User: An arginine in one of the target's loops lies between two acidic side chains of my nanobody. The target is a molybdopterin dinucleotide-binding domain-containing protein from Gemmatimonadaceae.

Target sequence: MSPLYKRPQSARPMRVAHFQATRLSDPERGPQVRINADEAKQRMLEDGELVIVEGPRRQQLATLLIDDTLKRGDVAVRDVAGVAPSEIVYILKPDLDAPPEVGRFV

Starting nanobody: DVQLVESGGGLVQPGGSLRLSCAASESIVSINIMAWYRQGPGEQRELVAVILRSGSTLYADSVKGRFTISRDNAKNMVYLLMSNLRPEDTAVYYCNRGSRPPWGQGTQVTVSS

How do they meet?

Reply: The structures and binding outcomes here are all computed predictions, with nothing measured. Numbering runs sequentially along each chain, not by an antibody scheme.

That arginine is the target's Arg29, which forms salt bridges with the nanobody's framework residues Glu43 and Glu46. Between them, Gln44 and Arg45 hydrogen-bond to the target's backbone, and Arg45 pairs with its Glu28. The nanobody's Ile33, Val50 and Leu58 rest against a nonpolar group of target residues: Leu4, Leu50, Leu61 and Pro94.

User: Tell me what S54G+G98Y+S99D does to predicted affinity. The nanobody's Ser54, in CDR2, has no lasting contact. In CDR3, Gly98 grazes the target's Gly48, Glu49 and Leu50, and Ser99 hydrogen-bonds to its Glu28.

Reply: It lowers predicted affinity sharply, and no reliable pose emerges. Aspartate could repel Glu28 and tyrosine could be too bulky, but this step cannot separate the changes. The starting design remains the parent, the best so far, on which each step builds.

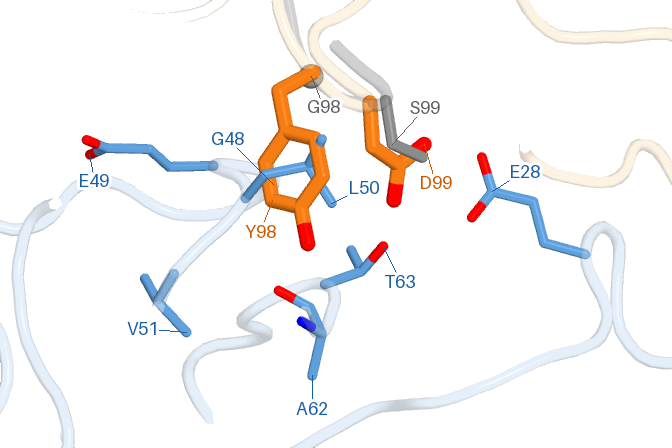
G98Y and S99D, overlaid on the parent's pose near the target's Glu28, Gly48 and Leu50, with old side chains gray, new ones orange and target residues blue. Throughout, dashed lines are the polar contacts of just the one model drawn; some don't hold up in repeat predictions, and the text doesn't count them.

User: Does V50A+S54Y+G98N outperform the parent in modelled binding? Besides Ser54 and Gly98, it alters Val50 in CDR2, which leans on the target's Leu61.

Reply: No, it is predicted to underperform badly, with no trustworthy pose. Alanine may give up nonpolar contact, or asparagine may crowd the space beside Gly98. No single change can be blamed.

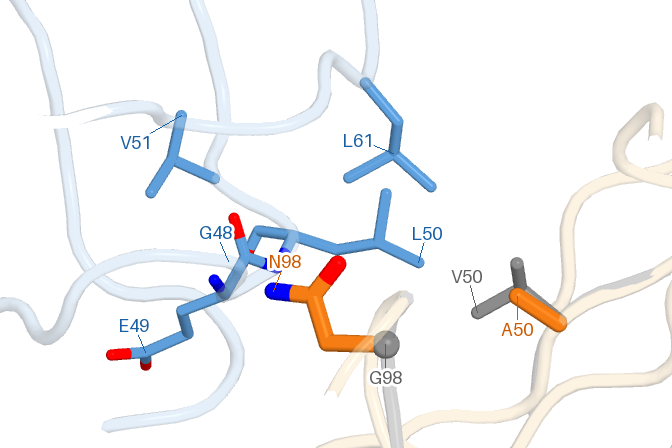
G98N and V50A on the parent's pose, near the target's Glu49, Leu50 and Leu61.

User: Any predicted binding benefit from R53Y? Arg53, in CDR2, only brushes the target's Asp95, Leu96 and Ala98.

Reply: None. It is a large predicted liability, and the model cannot place the nanobody with confidence. Such light contacts explain little, though a positive charge may be useful near this acidic loop.

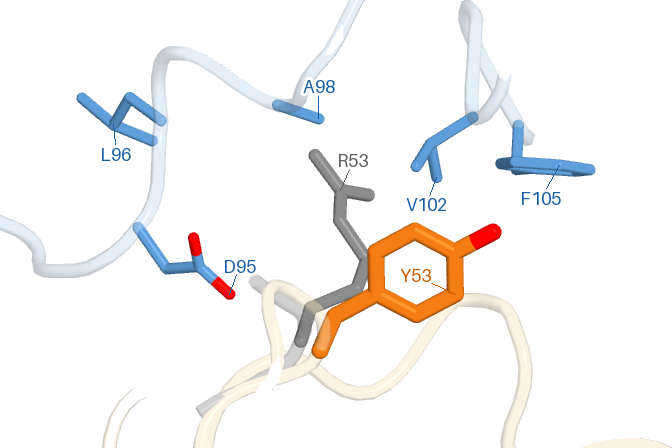
R53Y on the parent's pose, beside the target's Asp95, Leu96 and Ala98.

User: Can I order S99L without worrying about losing binding? It replaces the serine that hydrogen-bonds to the target's Glu28.

Reply: No, predicted binding drops steeply, leaving no dependable pose. Leucine has no hydroxyl to offer, and it probably pushes a greasy side chain against a charged one.

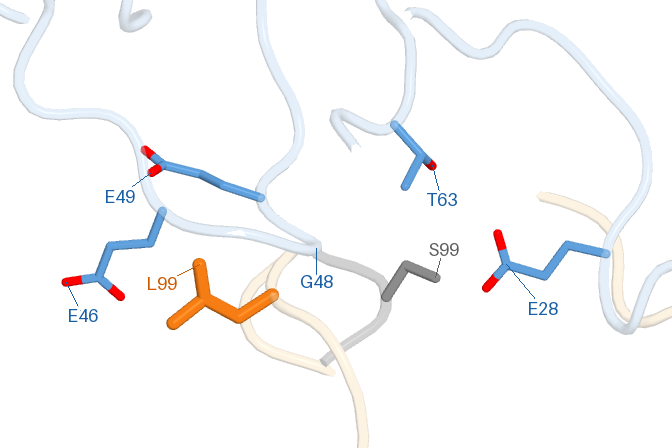
S99L on the parent's pose, near the target's Glu28 and Gly48.

User: What does N32D do to computed affinity? Asn32, in CDR1, lightly touches the target's Pro94, Asp95 and Leu96.

Reply: It lowers predicted affinity greatly, and the pose becomes uncertain. Aspartate is nearly the same shape as asparagine, so the likely trouble is its negative charge next to Asp95.

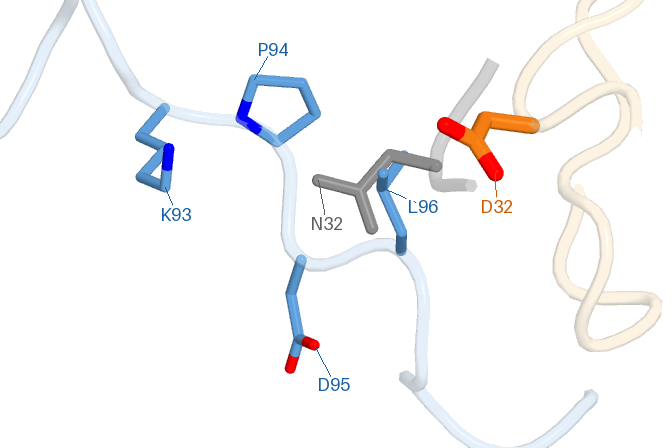
N32D beside the target's Pro94, Asp95 and Leu96.

User: Is R53K+S54Y+L58I predicted to bind better than the parent? In CDR2, Arg53 skims the target's Asp95 loop, Ser54 has no steady partner, and Leu58 sits against the target's Leu4 and Leu61.

Reply: Yes, it is predicted to outperform it, and becomes the new parent. Tyr54 lies against the target's Asp97, Ala98 and Pro99, with a backbone hydrogen bond to Asp97. Lys53 stays positive and grazes Asp97, while Ile58 keeps only Leu61. Aromatic rings pack well on proline, which makes tyrosine a plausible contributor, but the gain belongs to the set.

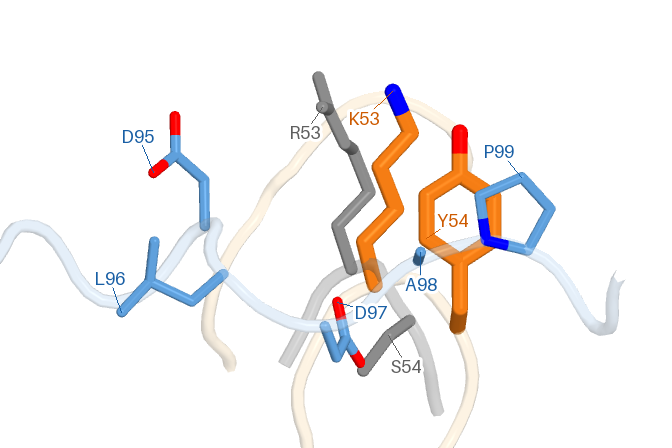
S54Y and R53K along the target's loop from Asp95 to Pro99.

User: Any benefit from Y54T, replacing the ring that lies on the target's Asp97, Ala98 and Pro99?

Reply: None. Predicted binding is far worse, with no settled pose. Threonine is probably too short to cover that stretch. The ring evidently matters in this parent, although the starting design finds a pose with serine there.

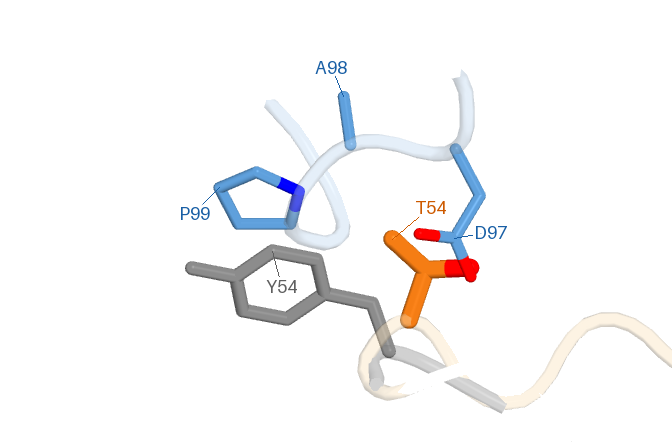
Y54T on the parent's pose, facing the target's Asp97, Ala98 and Pro99.

User: Can I safely order S99D alone? Ser99 still hydrogen-bonds to the target's Glu28.

Reply: No, binding is expected to fall heavily, and no credible pose is found. Here the aspartate is isolated as the cause, probably because it turns a hydrogen bond into a meeting of two negative charges.

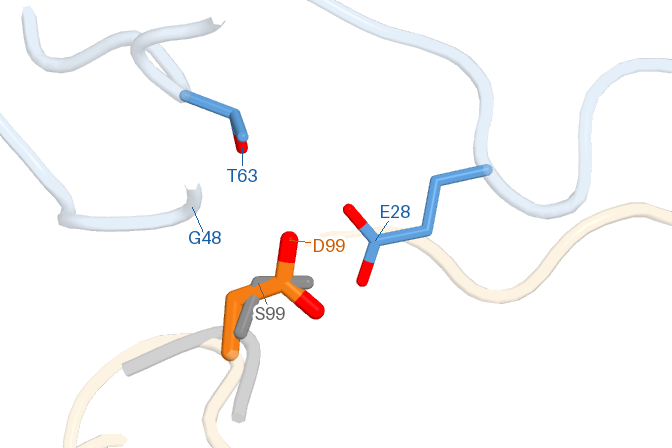
S99D on the parent's pose, near the target's Glu28, Gly48 and Thr63.

User: Tell me what I58E does to modelled affinity. Ile58 rests on the target's Leu61.

Reply: It raises predicted affinity, so Glu58 is carried forward. Glutamate still lies against Leu61, presumably through its carbon stem. Elsewhere, the nanobody's Leu52 reaches the target's Leu4, Ser99 gains a backbone-to-backbone hydrogen bond with the target's Gly48, and Arg100 forms a salt bridge with the target's Glu46. The gain may come from a small shift of the whole nanobody, since the local contact does not explain it.

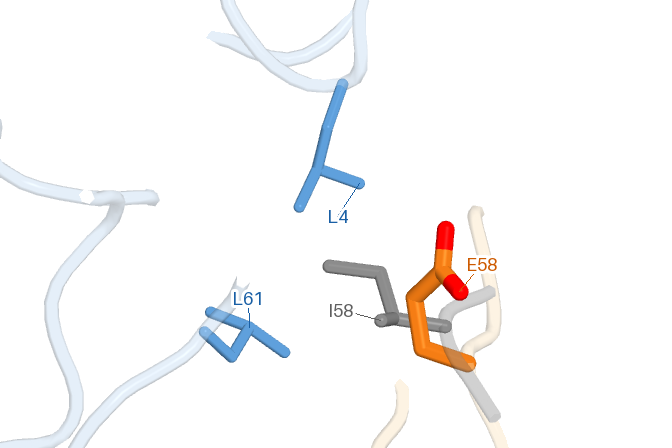
I58E near the target's Leu4 and Leu61.

User: Does V50M+Y54H+G55K outperform the parent? In CDR2, Val50 contacts the target's Leu61, Tyr54 now covers its Asp97, Ala98 and Pro100, and Gly55 just reaches Asp97.

Reply: No, it falls far short in predicted binding. Met50 touches both of the target's leucines 50 and 61, but His54 merely grazes Asp97 and Lys55 finds no stable partner. The nanobody's Glu58 also leaves Leu61 for the target's Met1. Losing the tyrosine's coverage would fit the threonine result, though any of these changes could contribute.

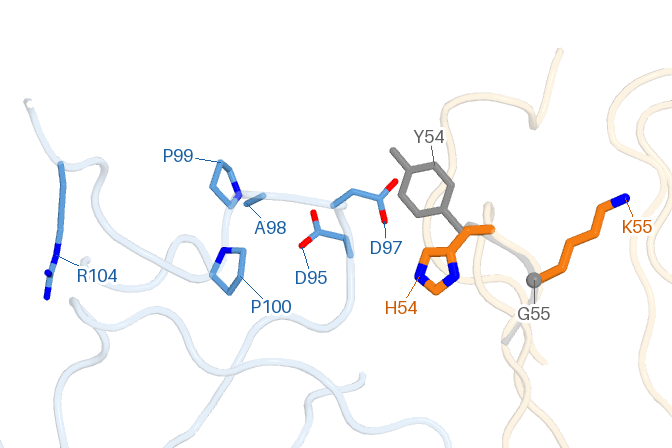
Y54H and G55K near the target's Asp97, Ala98 and Pro100.

User: Any expected binding benefit from S56N? Ser56, in CDR2, sits against the target's Asp97 and hydrogen-bonds to it through both side chain and backbone.

Reply: None, it is a predicted liability, though a milder one than the previous step. Asn56 loses Asp97 and only brushes the target's Pro3 and Leu4. The nanobody's Gln44 gains a hydrogen bond to the backbone of the target's Leu24, but Ser99 and Arg100 lose their contacts with Gly48. Serine's short hydroxyl seems better placed for Asp97 than a longer amide.

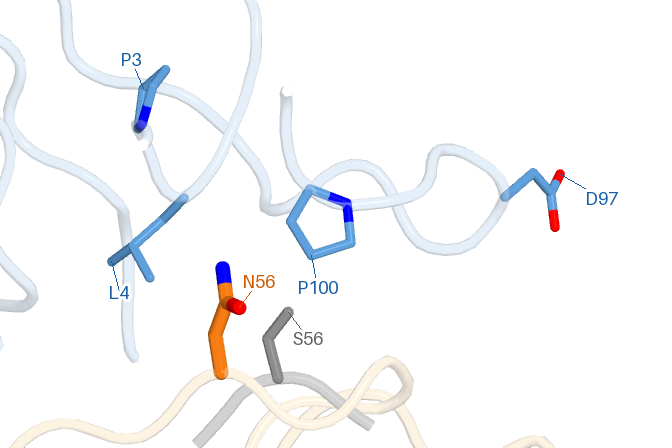
S56N among the target's Pro3, Leu4 and Asp97.

User: Can I order R100H without losing predicted binding? Arg100, in CDR3, forms a salt bridge with the target's Glu46 and lies along its Gly48 and Glu49.

Reply: No, predicted binding drops a long way, with no convincing pose. Histidine is shorter and mostly neutral, so it is unlikely to sustain the salt bridge.

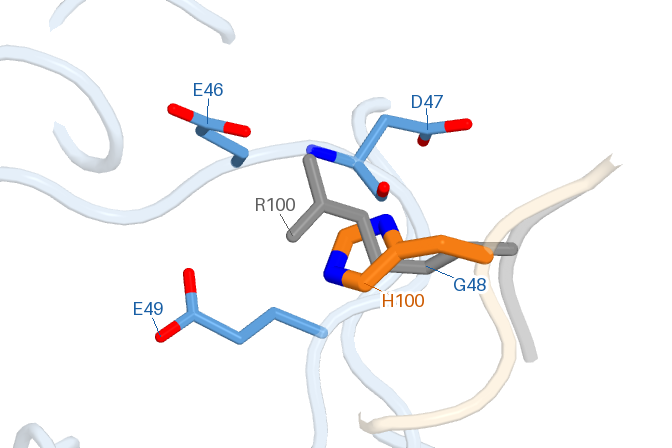
R100H on the parent's pose, by the target's Glu46, Gly48 and Glu49.

User: What does S99H do to computed affinity? Ser99 now hydrogen-bonds to both the target's Glu28 and the backbone of its Gly48.

Reply: It lowers predicted affinity by a wide margin. His99 still bonds to Glu28 and reaches the Gly48 backbone, but its neighbour Arg100 loses the target's Glu46 and Gly48. The nanobody's Leu47 also leaves the target's Leu50, and its Lys64 comes near the target's Arg58, a like charge. The ring probably displaces its surroundings. Together with leucine and aspartate, this suggests the position needs to be small, polar and uncharged.

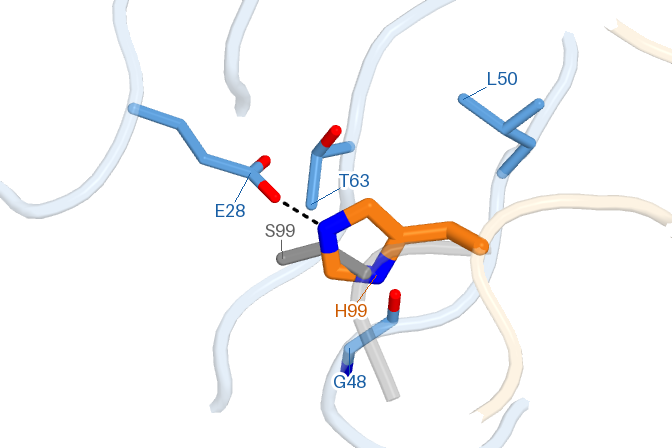
S99H among the target's Glu28, Gly48 and Leu50.

User: Does Y54S+S56K+S99A beat the parent in modelled binding? Tyr54 covers the target's Asp97, Ala98 and Pro100, Ser56 bonds to Asp97, and Ser99 bonds to Glu28 and Gly48.

Reply: No, it is predicted to do far worse and has no reliable pose. It removes a ring and two hydroxyls that all contact the target, so their shares of the loss are unknown.

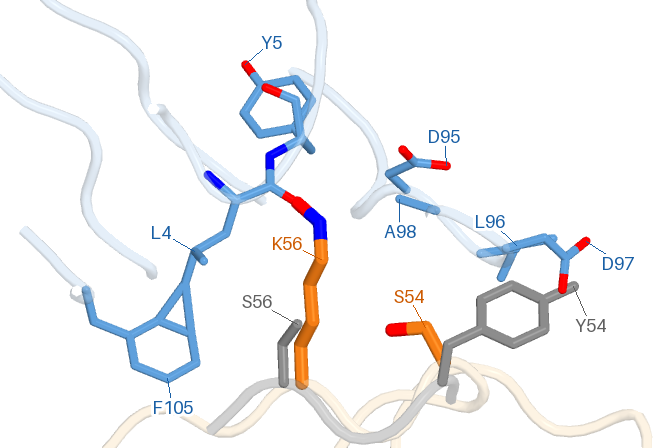
Y54S and S56K near the target's Leu4, Asp97 and Ala98.

User: Any benefit from R100S, at the arginine paired with the target's Glu46?

Reply: None. The predicted penalty is large, and the pose is unresolved. Serine has neither the charge for that salt bridge nor, presumably, the length to lie along Gly48 and Glu49.

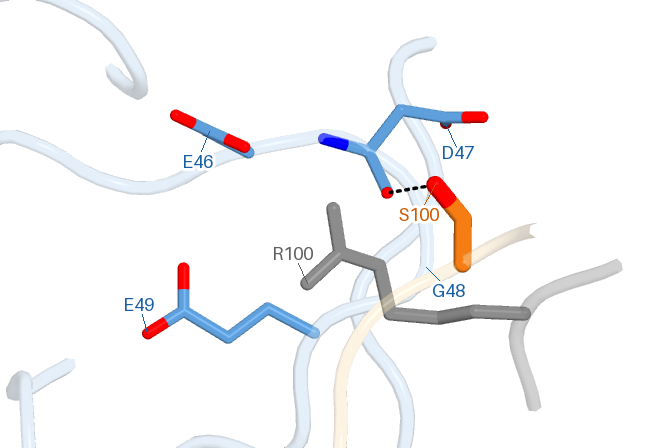
R100S beside the target's loop and strand from Glu46 to Glu49.

User: Can I order R100K without worrying? It puts lysine where arginine meets the target's Glu46, Gly48 and Glu49.

Reply: No, binding is expected to drop severely. Lys100 holds no lasting contact, the nanobody's Ser99 loses its backbone bond to Gly48, and its Leu47 loses the target's Leu50. Charge alone appears insufficient. Arginine's longer reach and flat, multi-donor guanidinium group may be what histidine, serine and lysine all lack.

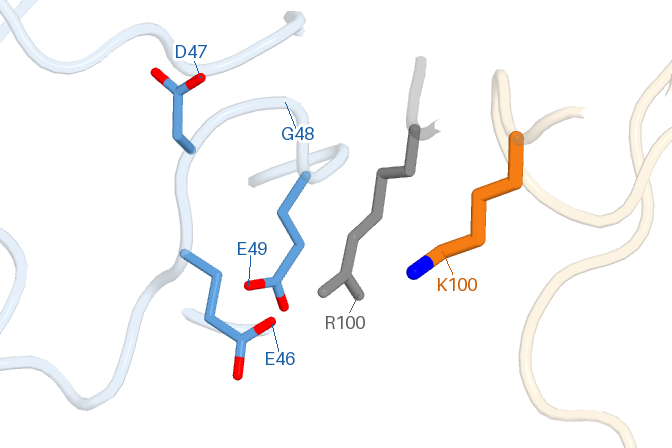
R100K near the target's Glu46, Gly48 and Glu49.

User: Tell me what N32G does to predicted affinity. In this parent, Asn32 sits against the target's Asp95 and hydrogen-bonds to it.

Reply: It raises predicted affinity, and Gly32 is kept. Glycine hardly touches Asp95, while the nanobody's Val50 gains the target's Leu50 and its Leu52 lets go of Leu4. These contacts do not clearly explain the gain. Removing the side chain may let CDR1 settle more comfortably, without the repulsion that aspartate probably brings.

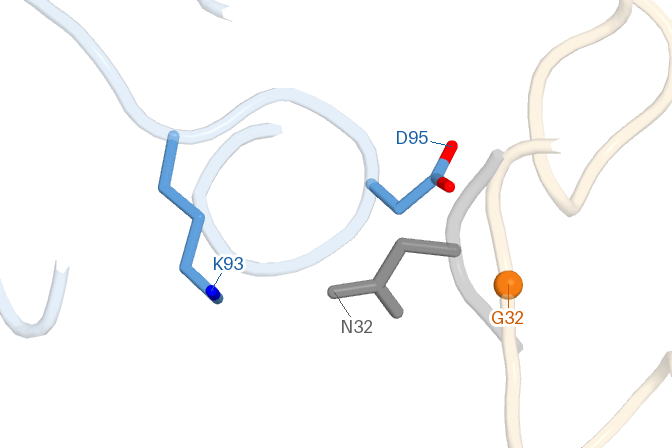
N32G near the target's Lys93 and Asp95.

User: Does A35E outperform the parent? Ala35, in CDR1, makes glancing contact with the target's Leu50.

Reply: No, it is predicted to underperform greatly, and the model finds no secure pose. Glutamate probably forces a larger, charged group into a tight nonpolar spot.

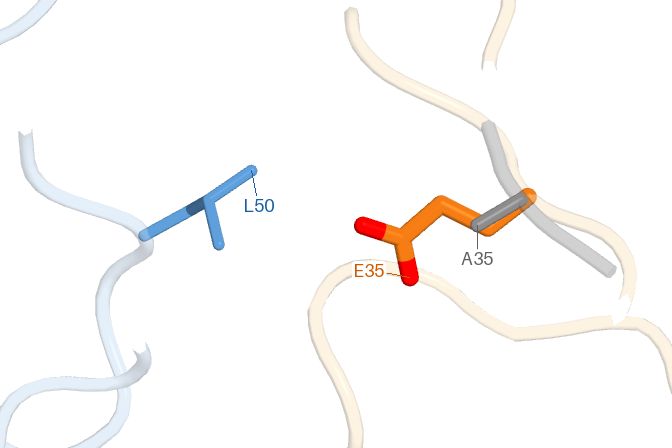
A35E next to the target's Leu50.

User: Which design comes out best?

Reply: The one carrying N32G+R53K+S54Y+L58E, with position 58 reached by way of isoleucine. Its predicted binding is far better than the starting design's, and its interface is modelled with confidence.

Final sequence: DVQLVESGGGLVQPGGSLRLSCAASESIVSIGIMAWYRQGPGEQRELVAVILKYGSTEYADSVKGRFTISRDNAKNMVYLLMSNLRPEDTAVYYCNRGSRPPWGQGTQVTVSS

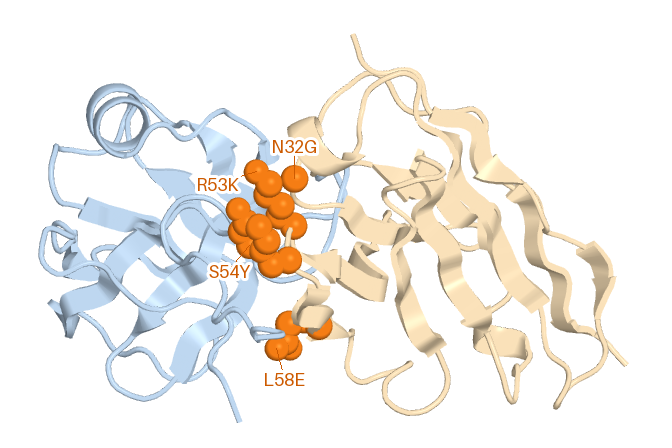
The final complex, with the target pale blue, the nanobody pale orange and side chains that differ from the start as orange spheres.

User: So what does this target want from a binder?

Reply: The predictions favor a small hydroxyl at nanobody position 99, bonding to the target's Glu28 while the backbone meets Gly48. Next door they favor arginine at 100, paired with the target's Glu46. The framework run from Glu43 to Glu46 holds the target's Arg29 loop through salt bridges and backbone hydrogen bonds, although no step tests it.

The target's Leu50, Leu61 and Pro94 are covered by the nanobody's nonpolar Ile33, Leu47, Val50 and Leu52. At the edge of that patch, position 58 does better with glutamate than isoleucine. Along the target's loop from Asp95 to Pro100, the predictions favor glycine at 32, tyrosine at 54 against the prolines and serine at 56. A positive residue may also help at 53, where the final lysine lies against Asp95.

They argue against acids at nanobody positions 32, 35 and 99, bulk at 99, tyrosine at 53, a smaller side chain at 54, and replacing Arg100, even with lysine.